Q: The target is Sjogrens syndrome scleroderma autoantigen 1 from the TACK group, possibly a single domain: MRIFVSREKDEAIRMKRMVDLLRSGATMLADVCPICNSPLFKLKSGEIFCPGCEKRVIFVKEGEDITKITQIQAISELTSTASQKIMELTNMAKFESDLDRLYEIGRCVLTWLEIFERVRKMQA

The starting nanobody is: QVQLQESGGGLVQPGGSLRLSCAASGSTSNINAMGWYRQVPGKERELVATIFRRDYPFFADSARGRFTISRGNAKNTVYLQMNNLKPEDTAVYYCWSLESTGSIEETWGQGTQVTVSS

The two are predicted to dock like this:
Amino acid sequence: MRIFVSREKDEAIRMKRMVDLLRSGATMLADVCPICNSPLFKLKSGEIFCPGCEKRVIFVKEGEDITKITQIQAISELTSTASQKIMELTNMAKFESDLDRLYEIGRCVLTWLEIFERVRKMQA
Amino acid sequence: QVQLQESGGGLVQPGGSLRLSCAASGSTSNINAMGWYRQVPGKERELVATIFRRDYPFFADSARGRFTISRGNAKNTVYLQMNNLKPEDTAVYYCWSLESTGSIEETWGQGTQVTVSS
Repeated sequence: MRIFVSREKDEAIRMKRMVDLLRSGATMLADVCPICNSPLFKLKSGEIFCPGCEKRVIFVKEGEDITKITQIQAISELTSTASQKIMELTNMAKFESDLDRLYEIGRCVLTWLEIFERVRKMQA
Repeated sequence: QVQLQESGGGLVQPGGSLRLSCAASGSTSNINAMGWYRQVPGKERELVATIFRRDYPFFADSARGRFTISRGNAKNTVYLQMNNLKPEDTAVYYCWSLESTGSIEETWGQGTQVTVSS
């Protein structure tokens, strides 16, 4: 099921965030977010922030900030996928009575649990 | 110091169009954003459209699809093209700019009346 969010409301909200960032003394960078294409802002604290994704960017060398944003987004998406696959596999196991199939489901669960733990540690 | 001069307001019938202009002068190299607010009597000014550095335009929900914001060739003039105007668009329209010179400053134009008469 797709949650509908009006594009006009999202744009108006981003506009207000960008204005507020400038009012607070943030600097609009030439770089854009590779995920949502919003202009990036350097805060007074030195942190880089994406007003479209609403995420702080970990400081790295110039240019690497863009790569880090992409990595953070990819890790976040993988975490969500792993959680979803674990739930799906658990439900499959609940209704499965063939022992060979149960074994294979169990192996998949272990694989996704390992993925989930690794990406969760990366987000901490 | 930035000074803003608006023009282009007036009376128009519903469904009509107007083009507002805002000319900035003074220390324009420090402008980070320019845009338009509007104010209906008795209400607070509301942001209508903003154009940021590198010509990124953004719009309020009420303006999207009907209005366009752009810069002139010299980058010191901002235009608000308003199409398919409705009576609820009647307001005083203010050009606005946000500057960084050593502190954060905001500059407002005097305002131009837009009246959409049914």

How does it sit?

A: Every structure and outcome here is predicted, and none is measured. Numbering is sequential along each chain. The binder's CDR2, including F52, Y56 and F58, covers a hydrophobic patch formed by the target's helical M15, M18, V19 and L22 and loop residues M28 and P39. Binder R64 and E106 form salt bridges with target E11 and R23, respectively.

Q: How does a candidate with F to L at position 52 and R to V at 54 bind compared with the start?

A: Far more weakly, by prediction, so the start remains the incumbent. F52 lies against target M18, V19, L22 and M28, and R54 against A30. Smaller side chains may underfill this surface, but the candidate cannot be placed reliably.

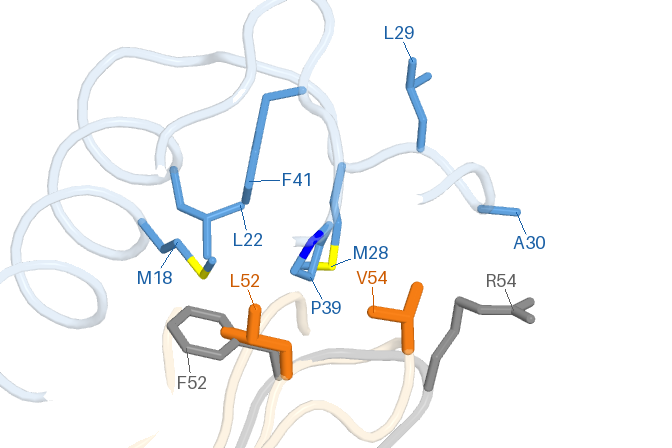
Changes F52L and R54V near target M18, L22, M28 and A30, with old side chains gray, new ones orange and target residues blue. In every panel, a dashed line is a polar contact in that particular model; the discussion ignores those that don't recur across predictions.

Q: True or false: R to F at position 54 changes binding very little.

A: False; predicted binding improves, making this the incumbent. Arginine meets only target A30, whereas phenylalanine covers M28, L29 and A30, probably suiting that nonpolar loop better. Binder Y37 loses its hydrogen bond to target R23.

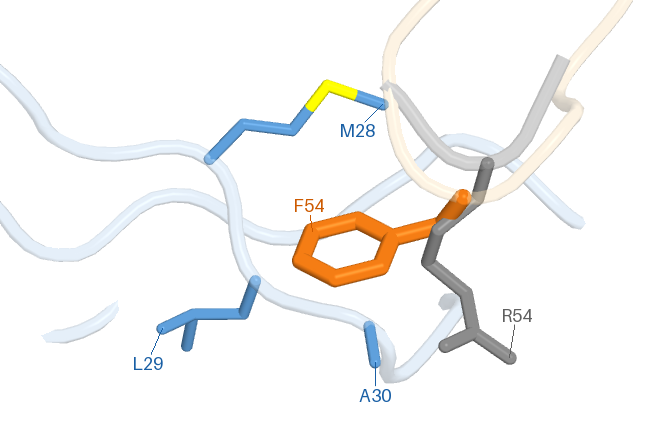
R54F beside target M28, L29 and A30.

Q: Is the binder worse after F to R at position 54 and F to V at 58?

A: No, it is predicted to bind about the same, and the incumbent stays. R54 retreats to target A30, while V58 keeps target M15 and M18 but leaves E11 and R14. Since arginine is the poorer choice at 54, valine may compensate.

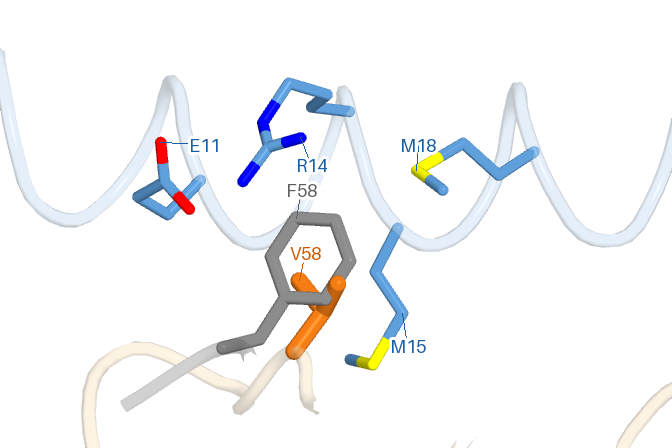
F58V beside target E11, R14, M15 and M18.

Q: Do T to K at position 50 and I to K at 104 enhance affinity?

A: No, expected affinity is greatly diminished, with no dependable pose. T50 touches target M15, and I104 touches L22 and R23. Lysines may bring unwelcome positive charge to the hydrophobic patch and that arginine.

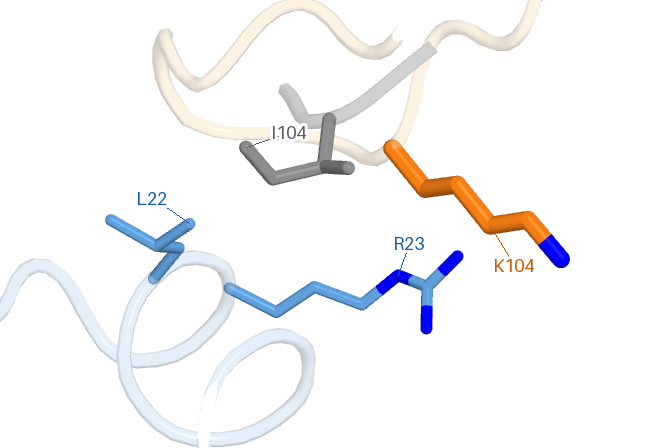
I104K, overlaid on the earlier pose, near target L22 and R23.

Q: Describe binding with Y to D at position 56 and L to T at 98.

A: It is modelled as far weaker, and the placement is uncertain. The incumbent's Y56 hydrogen-bonds to target R14 and the N37 backbone while contacting M28, V32 and P39; its L98 meets target V19. Shorter, polar replacements probably sacrifice much of this.

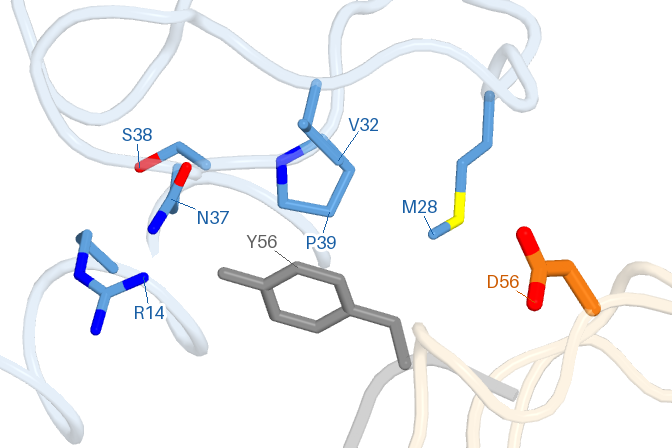
Y56D, overlaid on the earlier pose, near target R14, N37 and P39.

Q: True or false: T to Y at position 50 with W to V at 96 makes little difference.

A: False; computed binding deteriorates. Both original residues touch target M15. Y50 adds target V19, but V96 has no lasting contact, so losing tryptophan's bulk may outweigh the gain.

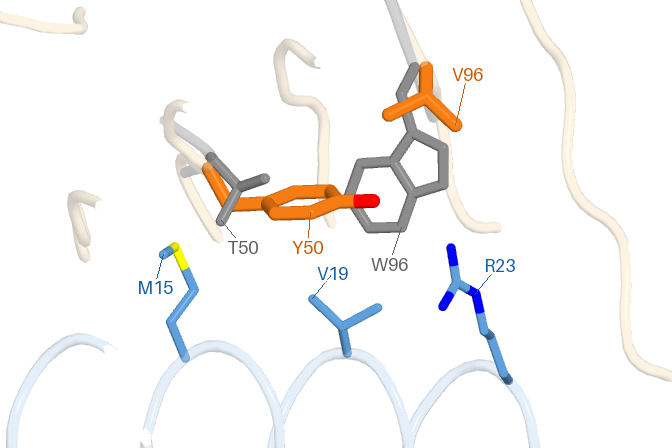
T50Y and W96V near target M15, V19 and R23, with the old binder overlaid on the new pose.

Q: Is the binder worse after F to T at position 54?

A: Yes, far worse in the prediction, which finds no convincing arrangement. Threonine is presumably too short to replace the ring against target M28, L29 and A30, whereas even arginine reaches A30.

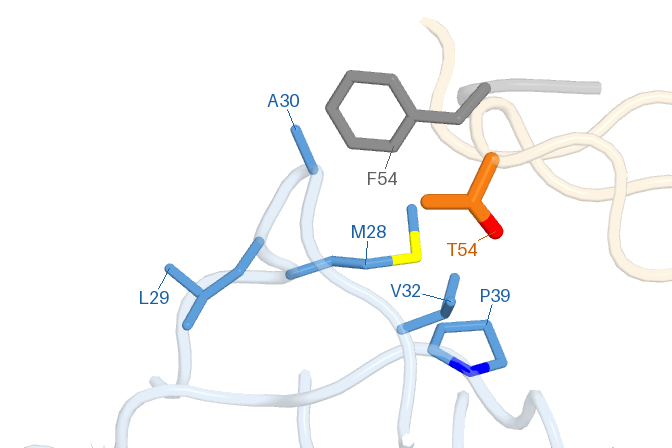
F54T beside target M28, L29 and A30.

Q: Does affinity rise with Y to M at position 56 and W to T at 96?

A: No, predicted affinity falls sharply, leaving the new contacts unclear. Methionine lacks the hydroxyl of Y56, which hydrogen-bonds to target R14 and N37, and threonine offers target M15 less surface. Either loss could matter.

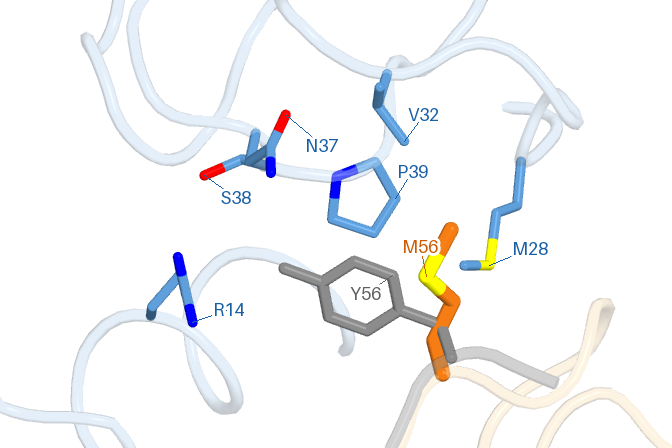
Y56M near target R14, M28, N37 and P39.

Q: How does the candidate with R to W at position 53 and Y to L at 56 compare?

A: It is expected to bind far more weakly, and has no trustworthy pose. R53 only grazes target M28, while Y56 supplies both packing and hydrogen bonds. Suspicion falls on losing tyrosine, though that change is not isolated.

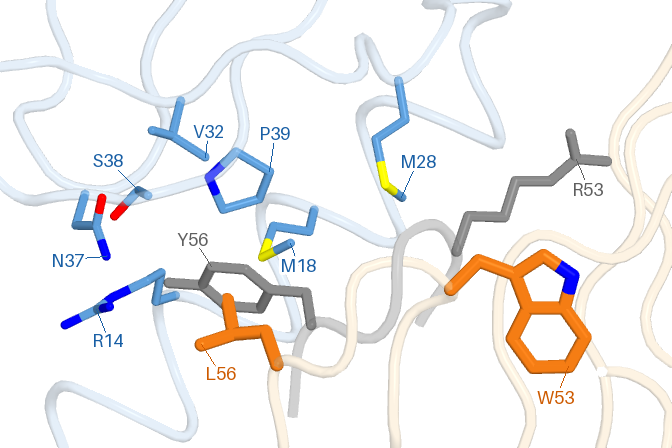
Y56L and R53W near target R14, M28 and P39.

Q: True or false: F to A at position 58 with I to L at 104 hardly alters binding.

A: False; modelled binding improves, and both changes enter the incumbent. A58 keeps only target M15, while binder Y56 gains target M18, perhaps using the vacated room. L104 retains target R23 and trades L22 for G25. Binder D61 also escapes a like-charge approach to target E8. Neither change can take sole credit.

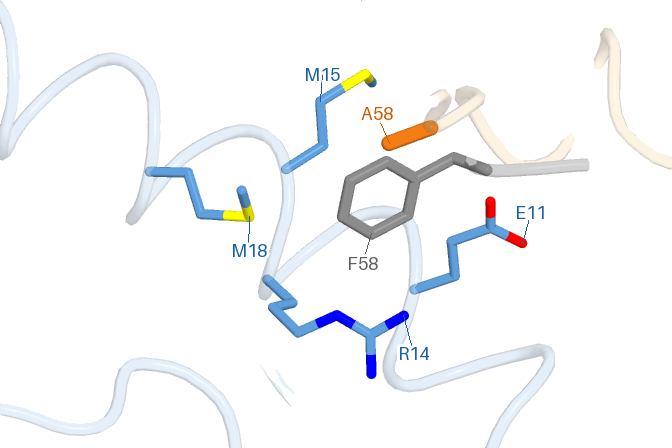
F58A beside target E11, R14, M15 and M18.

Q: Does A to L at position 33 make a worse binder?

A: Yes, predicted binding is far worse, without a reliable placement. A33, in CDR1, just brushes target L22, and there may be no room for a larger side chain.

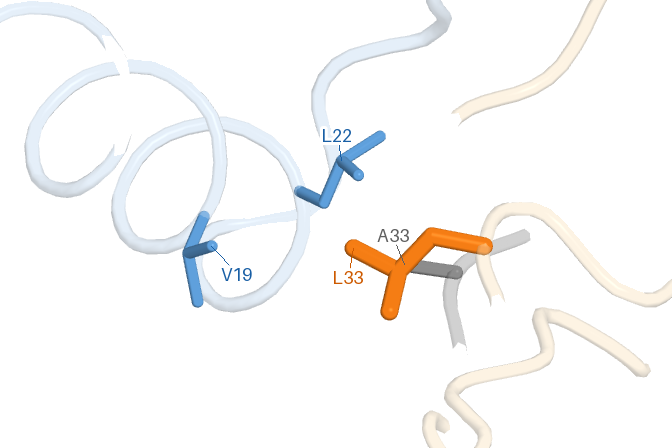
A33L near target V19 and L22.

Q: Is affinity enhanced by F to Y at position 52 and R to L at 53?

A: No, computed affinity drops steeply, and the pose is unresolved. R53 skims target T27 and M28, but F52 nestles among M15, M18, V19, L22 and M28, where burying a hydroxyl could be costly.

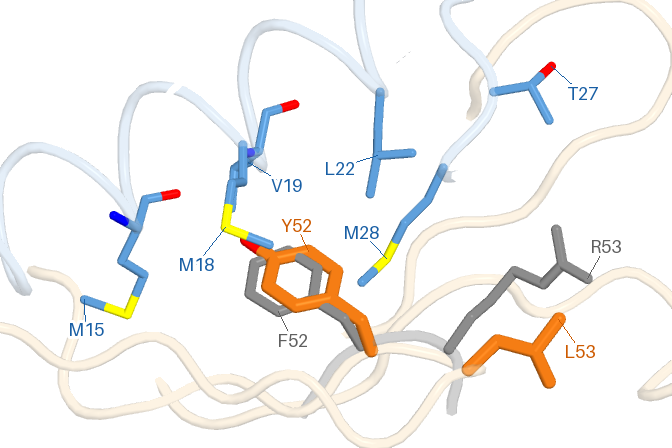
F52Y and R53L, overlaid on the earlier pose, near target M18, L22 and M28.

Q: Describe binding after N to Q at position 32.

A: It is predicted to roughly match the incumbent, which stays. Both amides rest against target L22, so the extra length apparently adds little.

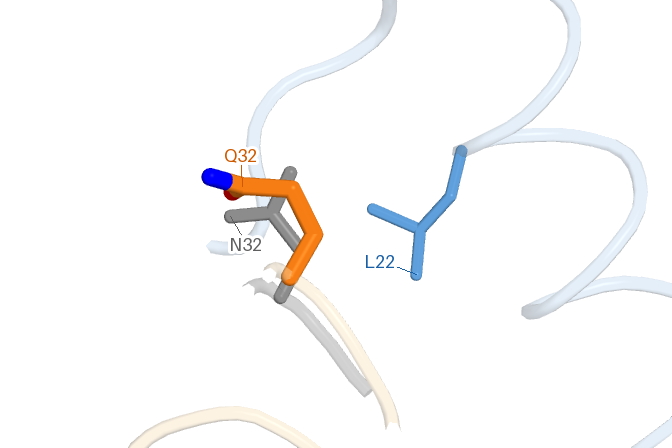
N32Q beside target L22.

Q: True or false: T to N at position 50 with E to Y at 106 has little effect.

A: False; expected binding deteriorates badly, with no credible pose. Tyrosine cannot reproduce E106's salt bridge to target R23, and asparagine may suit target M15 less well than threonine does.

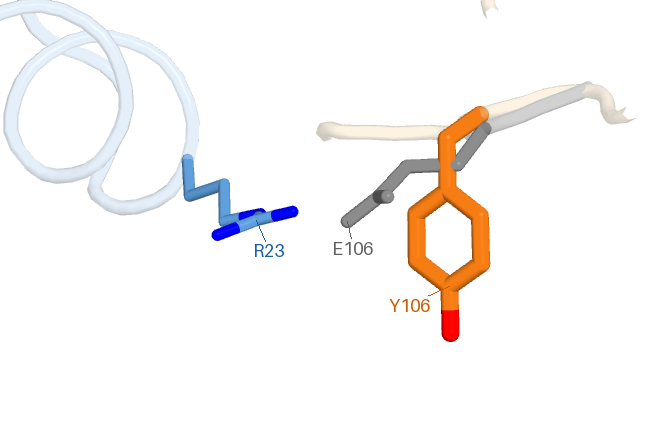
E106Y, overlaid on the earlier pose, beside target R23.

Q: Is the binder worse with L to P at position 98 and L to I at 104?

A: No, modelled binding is about the same, and the incumbent stands. P98 only skims target V19, L22 and R23, whereas leucine presses on the latter two. I104 loses steady contact with target R23 and G25, while binder R53 settles against target M28. The contacts do not clearly explain the tie.

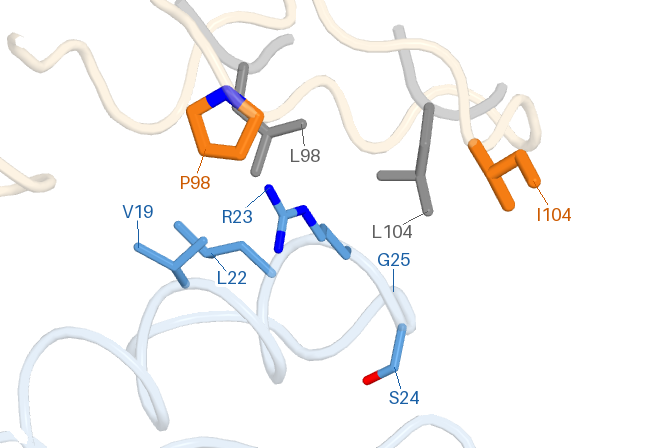
L98P and L104I near target L22, R23 and G25.

Q: Do R to V at position 53 and F to W at 54 enhance affinity?

A: No, predicted affinity is diminished. V53 meets target M28 more firmly, but W54 keeps only M28 and A30, losing L29, and binder F52 loses target M15. The larger ring may fit less neatly.

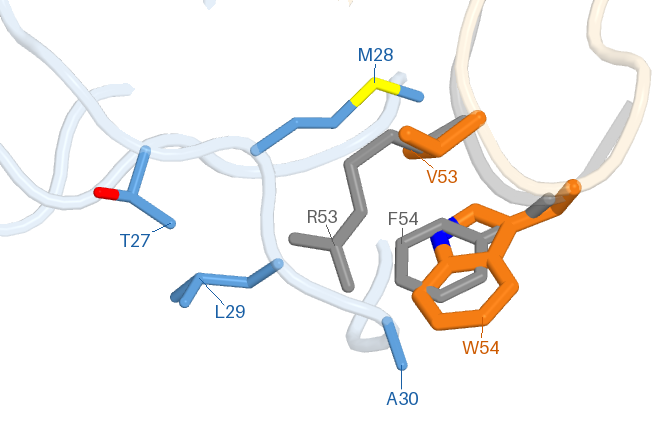
F54W and R53V near target M28, L29 and A30.

Q: How does binding compare after R to P at position 53 and L to I at 98?

A: It is predicted to be tighter, and both changes are kept. P53 rests on target M28, which arginine only grazes, and may stiffen CDR2. I98 preserves leucine's contacts with target L22 and R23, while binder E106 replaces L104 in packing against that arginine. The two changes' effects cannot be separated.

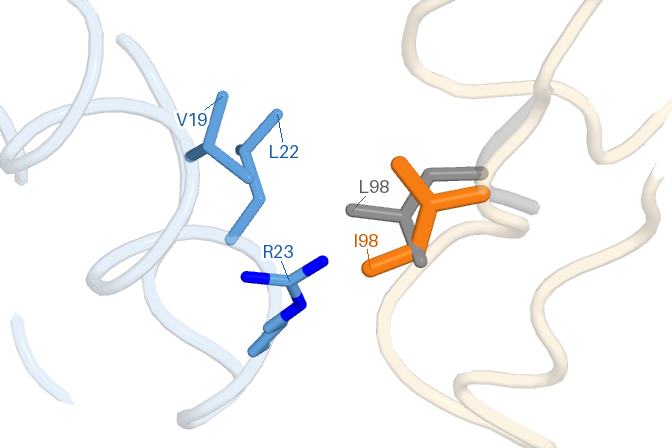
L98I beside target V19, L22 and R23.

Q: Which design is best overall?

A: This incumbent, carrying P53, F54, A58, I98 and L104, is predicted to bind far better than the start, with a confidently modelled interface. Its sequence is: QVQLQESGGGLVQPGGSLRLSCAASGSTSNINAMGWYRQVPGKERELVATIFPFDYPAFADSARGRFTISRGNAKNTVYLQMNNLKPEDTAVYYCWSIESTGSLEETWGQGTQVTVSS

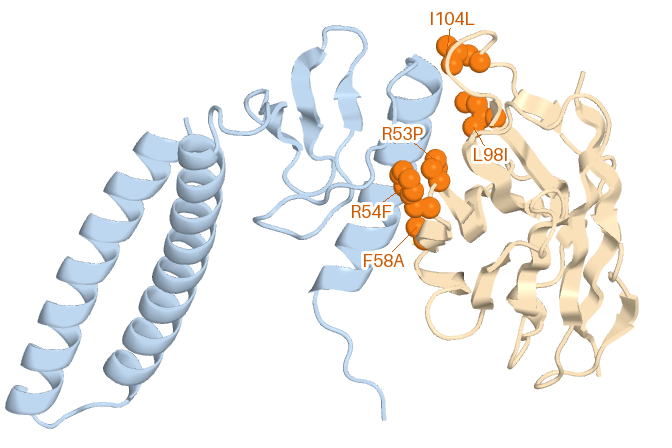
The final complex, with the target pale blue, the binder pale orange and side chains differing from the start as orange spheres.

Q: What does this target want from a binder?

A: The predictions favor well-fitted hydrophobic cover from CDR2: F52 on the target's methionine-rich patch, F54 on its M28 to A30 loop, and Y56 against its P39 with a hydrogen bond to R14. Around these, they favor a small residue at binder position 58, proline at 53 and aliphatic side chains at 98 and 104, though these come from paired changes. The best design also keeps T50 and W96 against the target helix, and salt bridges from R64 and E106 to target E11 and R23.

They disfavor threonine at binder position 54 and leucine at 33. Less certainly, because the changes come in pairs, they argue against replacing T50, F52, Y56, W96 or E106, or putting positive charge beside target R23.